# Residue Replacements in a Minibinder for a DUF3231 Family Protein

The target is a DUF3231 family protein from Bacillaceae.

Target sequence: MKRYNHNVELTSAEMANLWTQYINDSMSVCFLTHSVKVAKDKDMKEVLEFALRIAEDHIEKITHFFEQENIPIPKGFTVEEDVNLEAPALFTDTFMMVYMHVMTLLGLTGYAGAVATSTRADQIFYLCNVIRKRWSYIDELLM

Starting binder sequence: NEEEEKEEEMKAALEAVIGPAVKRFEKAYEFAEDLKEWYKEKNGDGDDEEEIEEAVREFLPLTIIDTIRPAFPMLSAIYYYFSYYYQ

Modelled complex:
């Protein structure tokens, strides 16, 4: 990572890509935290927990990048402000799985679009690693 | 009342998609202001204010596109769920 020369400023598109990833992952943490609490099927609960860990891991990595660049950390969605954990299950376990499926597909298309609009080598490298890991996780979830 | 429960569930599902979309716009504008301050602090008073405004002006439309793009598949999933599970 530190081996790349990145004296070049991030473009507005690259900043928007990082912001979008941060916001999407923080939204997913909110949805999945409640979904894990209210899910009835044990196998579906385990899949939701796995997805939650992926989102939390991405937030950590993006936060570290913002810190390295001295860019202010975005104010994302938080469980404390944006979730009522005591709310009853408003969705079936099946809808929660549909949500996961759709969000997985959107994630892949979003990362591909981010690569296509990135010019800085460290951004392209990071995004390609994210795409590879996301594909690996999809294969595990489908199995 | 079964029909009232269906309508409340559908409304809650739609709000779960639309509500965060509105809050995303608010967060995007807040971050755009943080970026203006970041550019000024990084480059001092010597920076061209037009260049800062242009960079921030490019950021906001991109976040609008990224807010709208995921909403369509989620609305479709809500439609399928309520069309097939409650009819």
């Amino acid at each position: 990572m530190k081996r790349y020369n990145h004296n070049v400023e991030l473009t507005s598109a690259e900043m928007a890509n990082l912001w979008t990833q941060y916001i999407n992952d923080s939204m997913s943490v909110c949805f999945l935290t409640h979904s894990v609490k209210v899910a009835k099927d044990k196998d579906m609960k385990e899949v939701l927990e796995f997805a939650l860990r992926i989102a939390e891991d991405h937030i950590e990595k993006i936060t570290h990048f913002f810190e390295q660049e001295n860019i202010p950390i975005p104010k994302g969605f938080t469980v404390e402000e944006d979730v009522n954990l005591e709310a009853p299950a408003l969705f079936t376990d099946t809808f929660m799985m549909v949500y996961m499926h759709v969000m997985t597909l959107l994630g892949l298309t979003g990362y591909a679009g981010a690569v296509a609009t990135s010019t800085r080598a460290d951004q392209i490298f990071y995004l390609c690693n994210v795409i590879r890991k996301r594909w690996s996780y999809i294969d595990e979830l489908l199995m | 009342n079964e029909e009232e429960e269906k309508e409340e569930e559908m409304k809650a599902a739609l709000e779960a998609v639309i509500g965060p979309a509105v809050k995303r716009f608010e967060k995007a504008y807040e971050f755009a202001e943080d970026l203006k301050e970041w550019y000024k602090e990084k480059n001092g008073d010597g920076d061209d204010e037009e260049e800062i405004e242009e960079a921030v002006r490019e950021f906001l439309p991109l976040t609008i596109i990224d807010t709208i793009r995921p909403a369509f598949p989620m609305l479709s999933a809500i439609y399928y769920y309520f069309s097939y599970y409650y009819q």

The structures and binding effects described here are all computed predictions, not laboratory measurements.

1. The first mutant combines three replacements, A28I/L35I/A77E. In the starting design, A28 on binder helix 1 packs against target W19, and L35 on the same helix lies loosely near target M15 and I71. A77, on binder helix 2, sits lightly beside target F95 and V102. The mutant is predicted to bind far more weakly, so the starting design remains the best design so far. The model no longer settles on a reliable placement for the binder, which leaves no new contacts to interpret. A likely contributor is the negative charge that A77E brings to a nonpolar area, but the three replacements are not separated.

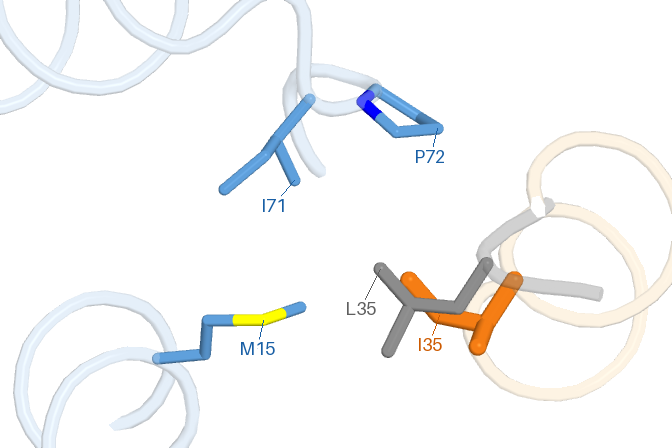
Close-up of L35I near target residues M15, I71 and P72, with the old side chain in gray, the new one in orange and the target's residues in blue. Only one of the repeated predictions is pictured each time, with dashes for its possible hydrogen bonds; the text goes by what most predictions agree on, which may be fewer bonds.

2. The next mutant is F31Y/A77L. F31, on binder helix 1, packs on target W19, I71, P72 and P74, while A77 has only its light contact with F95 and V102. This mutant ranks better than the starting design, and both replacements are carried forward. Y31 keeps W19, P72 and P74, gives up I71, and forms a side-chain hydrogen bond to the backbone of P72. L77 now packs on F95, V98 and V102. Elsewhere, binder P20 loses its contact with M27. The added polar contact and the larger nonpolar side chain probably both suit their surroundings, though their shares in the gain are unknown.

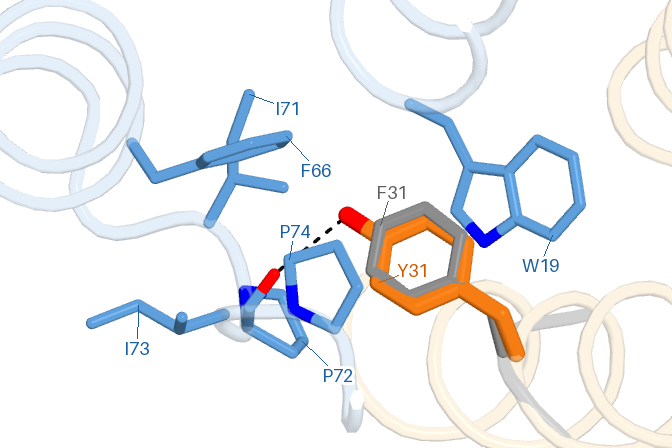
Close-up of F31Y near target residues W19, F66, I71, P72, I73 and P74.

3. L62V shortens a side chain on binder helix 2 that packs on target A13 and A16. The mutant is expected to bind about as well as the best design so far, which is kept unchanged. V62 holds A16 but loses A13. Meanwhile binder Y39 gains a contact with M15, and K27 loses one with G76. Valine is still nonpolar, which probably explains why so little changes.

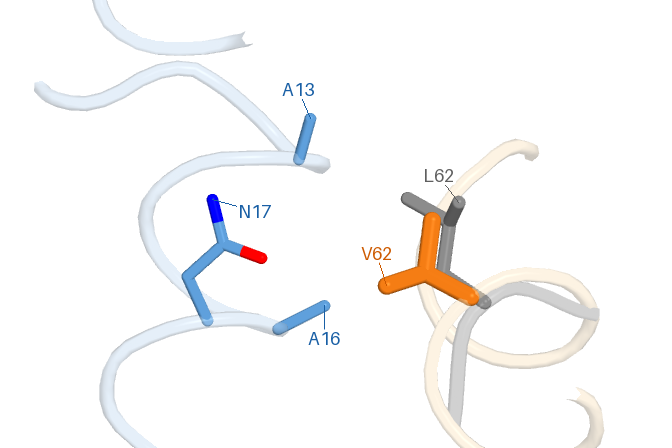
Close-up of L62V near target residues A13, A16 and N17.

4. T63F replaces a small side chain on binder helix 2 that packs on target A16 and W19. The mutant is a poorer predicted binder, and T63 is retained. F63 touches the same two target residues, but the neighboring binder residue F59 loses both of them and moves onto S12. The backbone hydrogen bond from A55 to S12 also disappears, while E58 gains a side-chain hydrogen bond to S12. The bulk of phenylalanine may simply crowd out F59.

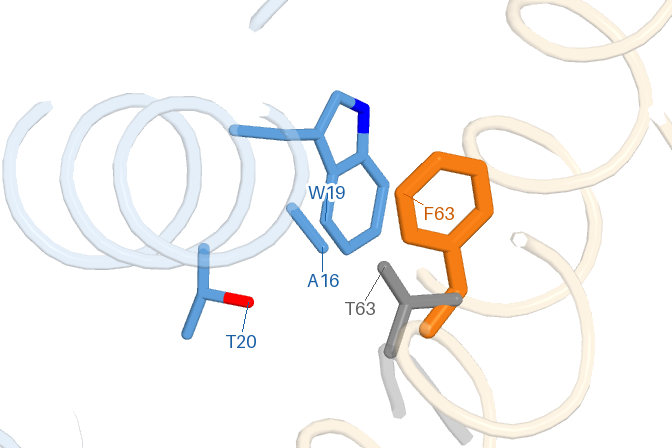
Close-up of T63F near target residues A16, W19 and T20.

5. P70H changes a helix 2 residue that makes only slight contact with target L106. By the model, the mutant is more likely to bind, and H70 joins the best design so far. The histidine packs properly on L106. Farther away, binder L35 and Y39 both reach M15, and the backbone of E58 hydrogen-bonds to S12; contacts from K27 to G76 and from L77 to V98 are lost. Histidine's larger side chain plausibly accounts for the firmer contact at L106.

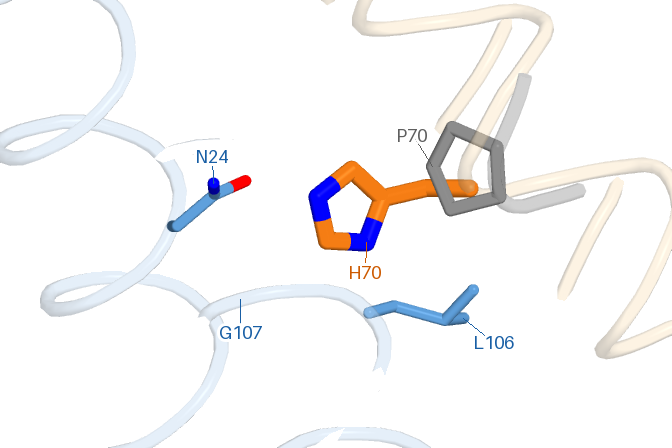
Close-up of P70H near target residues N24, L106 and G107.

6. P73V lies one helical turn farther along, where P73 also packs on target L106. The mutant ranks better than the best design so far, so V73 is kept. V73 touches the same L106, and binder Y81 actually loses its contact with F91, so the contacts do not explain the gain. One possibility is that valine fits within a helix more comfortably than proline does.

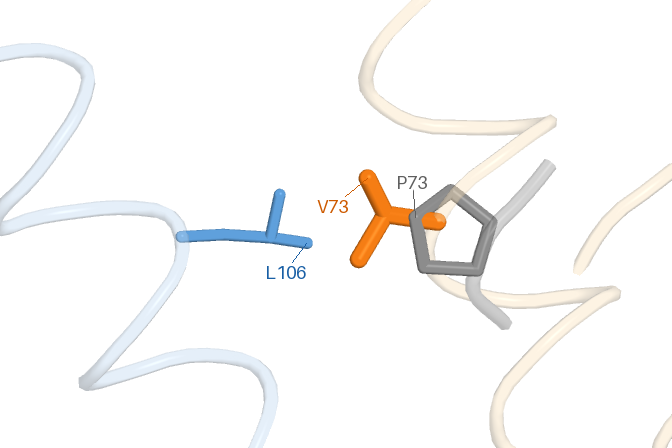
Close-up of P73V near target residue L106.

7. A55N places a polar side chain on binder helix 2, where A55 lies at the margin of target S12 and M15. Predicted affinity is essentially unchanged, and A55 stays. N55 has the same faint contacts as the alanine, and the only notable gain is distant, from binder A12 to L90. The asparagine probably has too little contact with the target to matter much.

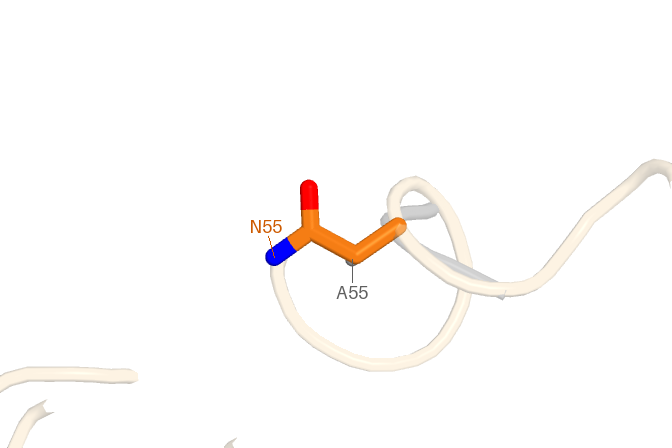
Close-up of A55N, with no target residue close enough to be drawn.

8. R24V removes a long, charged side chain from binder helix 1. R24 packs on target I23, M27 and F77 and hydrogen-bonds to N24. The mutant is predicted to bind more weakly, so R24 is retained. V24 still packs on I23, M27 and F77, and adds W19, but it has no hydrogen bond to N24. Binder L35 also loses M15, and E58 loses its side-chain hydrogen bond and packing at S12, while D34 gains P72. The missing polar contact with N24 is a reasonable suspect, since the nonpolar contacts survive.

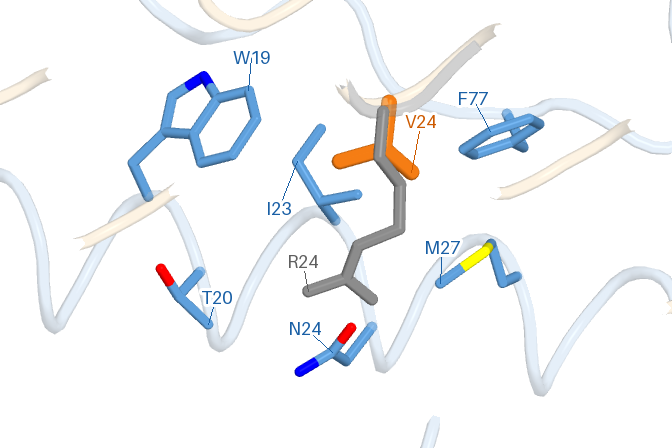
Close-up of R24V near target residues W19, T20, I23, N24, M27 and F77.

9. L62I returns to the helix 2 position that packs on target A13 and A16. The model sees no real difference in binding, and L62 stays in the best design so far. I62 packs on the same two alanines. Leucine and isoleucine are equal in size and both nonpolar, which fits the flat result.

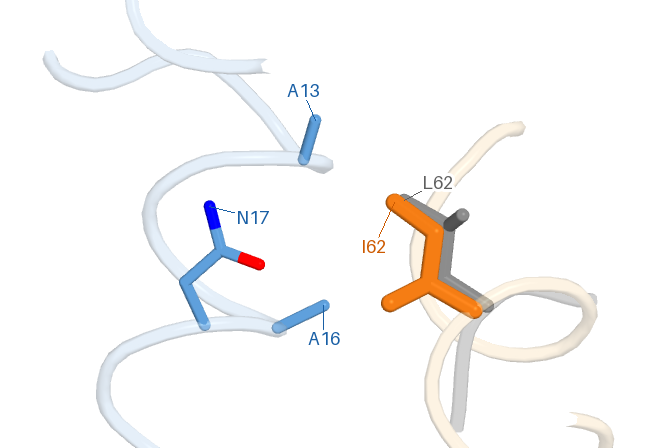
Close-up of L62I near target residues A13, A16 and N17.

10. P20I is on binder helix 1, where P20 packs on target M27 and F77. The replacement is expected to enhance affinity, and I20 is carried forward. In this model I20 holds M27 but not F77. Other changes are scattered: H70 reaches M27, Y80 packs on F95, and the side chain of Y81 hydrogen-bonds to the backbone of L90, while M74 loses Y99 and M103. The local contacts do not account for the improvement; relief from a proline within the helix is again only a possibility.

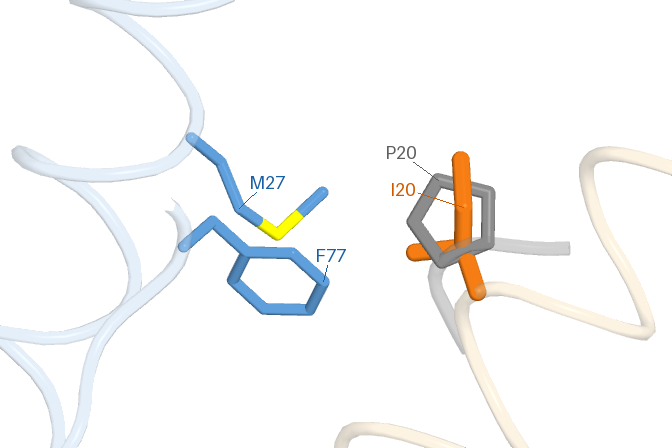
Close-up of P20I near target residues M27 and F77.

11. Y81E swaps an aromatic residue on binder helix 2 for an acidic one. Y81 packs on target F91 and F95, and its side chain hydrogen-bonds to the backbone of L90. The mutant ranks worse, leaving Y81 in place. E81 keeps only F95. Nearby, I78 loses F91, and Y80 and Y85 both lose F95. A charged side chain is probably a poor substitute for an aromatic one beside two phenylalanines.

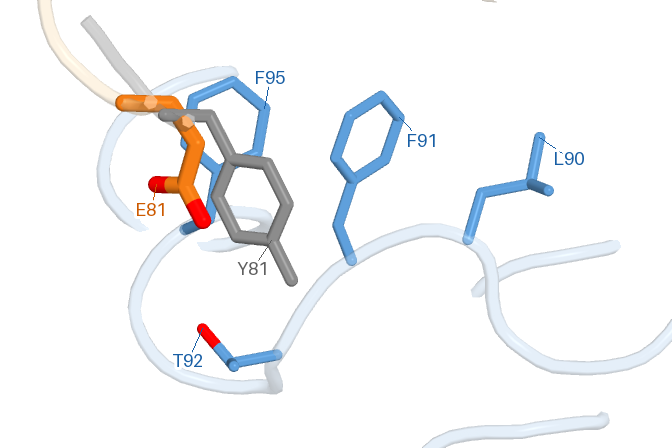
Close-up of Y81E near target residues L90, F91, T92 and F95.

12. Y85F removes only a hydroxyl group, near the end of binder helix 2, where Y85 packs on target F95. The mutant is predicted to bind about equally well, and Y85 is retained. F85 still packs on F95. The aromatic ring is preserved, and the hydroxyl seems to contribute little here.

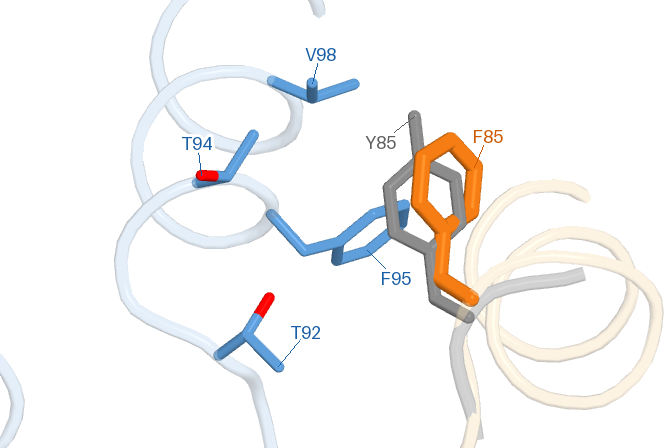
Close-up of Y85F near target residues T92, T94, F95 and V98.

13. P61S/L62I/M74R makes three replacements on binder helix 2. P61 has no steady contact with the target, L62 packs on A13 and A16, and M74 lies loosely near M27, Y99 and M103. The combination is a better predicted binder, and all three replacements are carried forward. S61 still has no steady target contact, and I62 keeps both alanines. R74 hydrogen-bonds to Y99 and packs on M103. Elsewhere, D34 gains P72, W38 gains M15, and H70 trades M27 for N24, while E58 loses its contacts with S12. The new polar contact of R74 may help; L62I made little difference alone in an earlier design, but the shares of P61S and M74R remain unresolved.

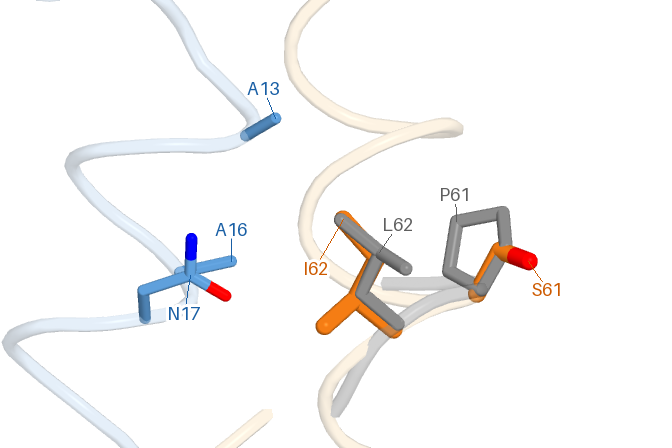
Close-up of L62I and P61S near target residues A13, A16 and N17.

14. K23V removes a positive charge from binder helix 1. K23 packs on target F77 and forms a salt bridge with D82. Predicted binding is about the same, and K23 stays. V23 still packs on F77, but the salt bridge is gone, and binder L35 loses M15. Nonpolar contact with F77 may offset the lost charge pairing.

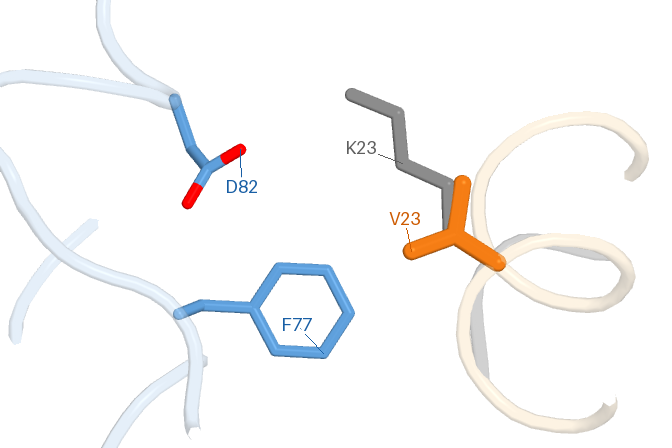
Close-up of K23V near target residues F77 and D82.

15. A55E/Y81E pairs two acidic replacements on binder helix 2. A55 only grazes target S12, whereas Y81 packs on F91 and F95 and hydrogen-bonds through its side chain to the backbone of L90. The mutant is less likely to bind, by the model, and neither replacement is kept. E55 does gain packing and a hydrogen bond at S12, but E81 retains only F95. Binder E58 shifts from A13 to S12, and L35 loses M15. The loss of tyrosine's contacts is the likelier cause, since Y81E also ranks worse alone; the effect of A55E is not isolated.

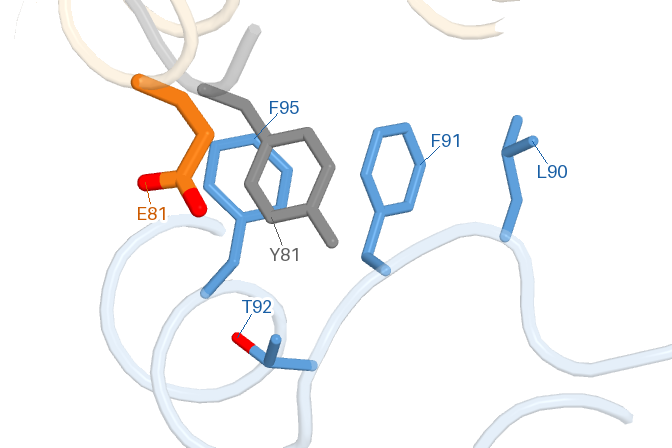
Close-up of Y81E near target residues L90, F91, T92 and F95.

16. Y31I/Y39R changes two tyrosines on binder helix 1. Y31 packs on target W19, P72 and P74 and hydrogen-bonds to the backbone of P72; Y39 packs on M15. The mutant is predicted to bind far more weakly, and both tyrosines are retained. The binder shifts on the target. I31 packs on I23 and P74, while R39 has no steady target contact. K23 loses its salt bridge with D82, K27 its hydrogen bond to the backbone of K75, and A28 its packing on W19. Isoleucine cannot replace the tyrosine's hydrogen bond, but the damage cannot be divided between the two replacements.

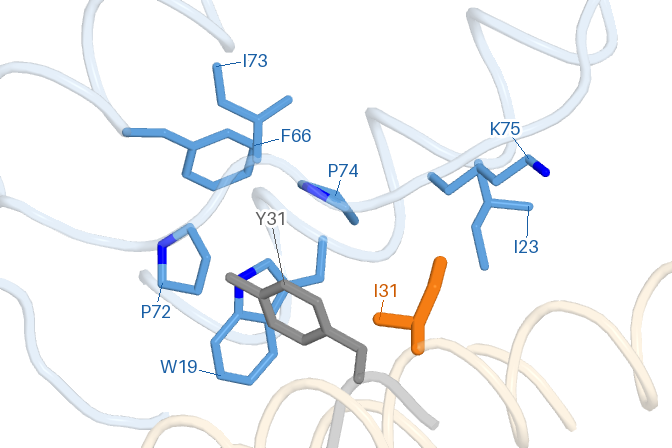
Close-up of Y31I near target residues W19, I23, F66, P72, I73, P74 and K75.

The overall best is the design that emerges from trial 13, carrying F31Y, A77L, P70H, P73V, P20I, P61S, L62I and M74R. It is predicted to bind far more tightly than the starting design.

Final binder sequence: NEEEEKEEEMKAALEAVIGIAVKRFEKAYEYAEDLKEWYKEKNGDGDDEEEIEEAVREFLSITIIDTIRHAFVRLSLIYYYFSYYYQ

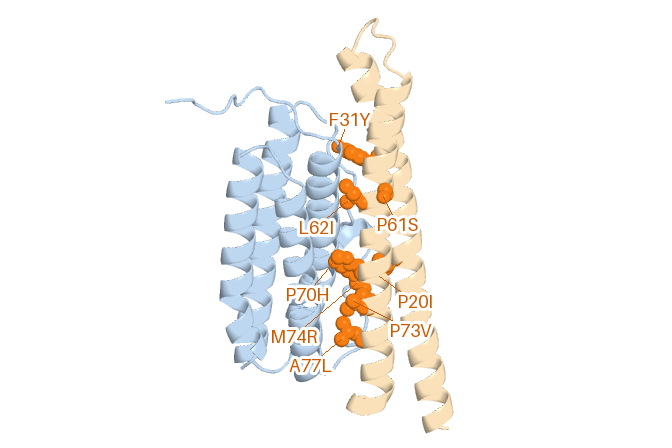
The whole final complex, with the target in pale blue, the binder in pale orange and the side chains that differ from the start shown as orange spheres.

## What this target wants from a binder

The predictions favor a two-helix interface that is largely nonpolar, with polar contacts at particular points. On helix 1, position 31 calls for an aromatic residue against W19, P72 and P74. Tyrosine adds a hydrogen bond to the backbone of P72, although neither change at this position was tested alone. Position 24 favors arginine, which combines nonpolar packing with a hydrogen bond to N24. Position 23 is more forgiving: lysine and valine rank alike, so the salt bridge with D82 seems dispensable.

On helix 2, position 81 favors tyrosine beside F91 and F95, and glutamate is best avoided there. Position 85 accepts either tyrosine or phenylalanine against F95. Leucine at 77 suits the nonpolar surface around F95 and V102, while glutamate there appeared only in a failed combination. Position 62 needs a nonpolar side chain near A13 and A16, but leucine, isoleucine and valine serve about equally. Position 63 should stay small, because phenylalanine there disturbs its neighbor F59.

Histidine at 70 and valine at 73 are both favored over proline near L106, as is isoleucine over proline at 20 near M27 and F77. Arginine at 74 is promising for its contacts with Y99 and M103, but its benefit is not separated from that of P61S. The broad caution is to avoid acidic side chains among the target's phenylalanines, and to avoid extra bulk where the helices already pack closely.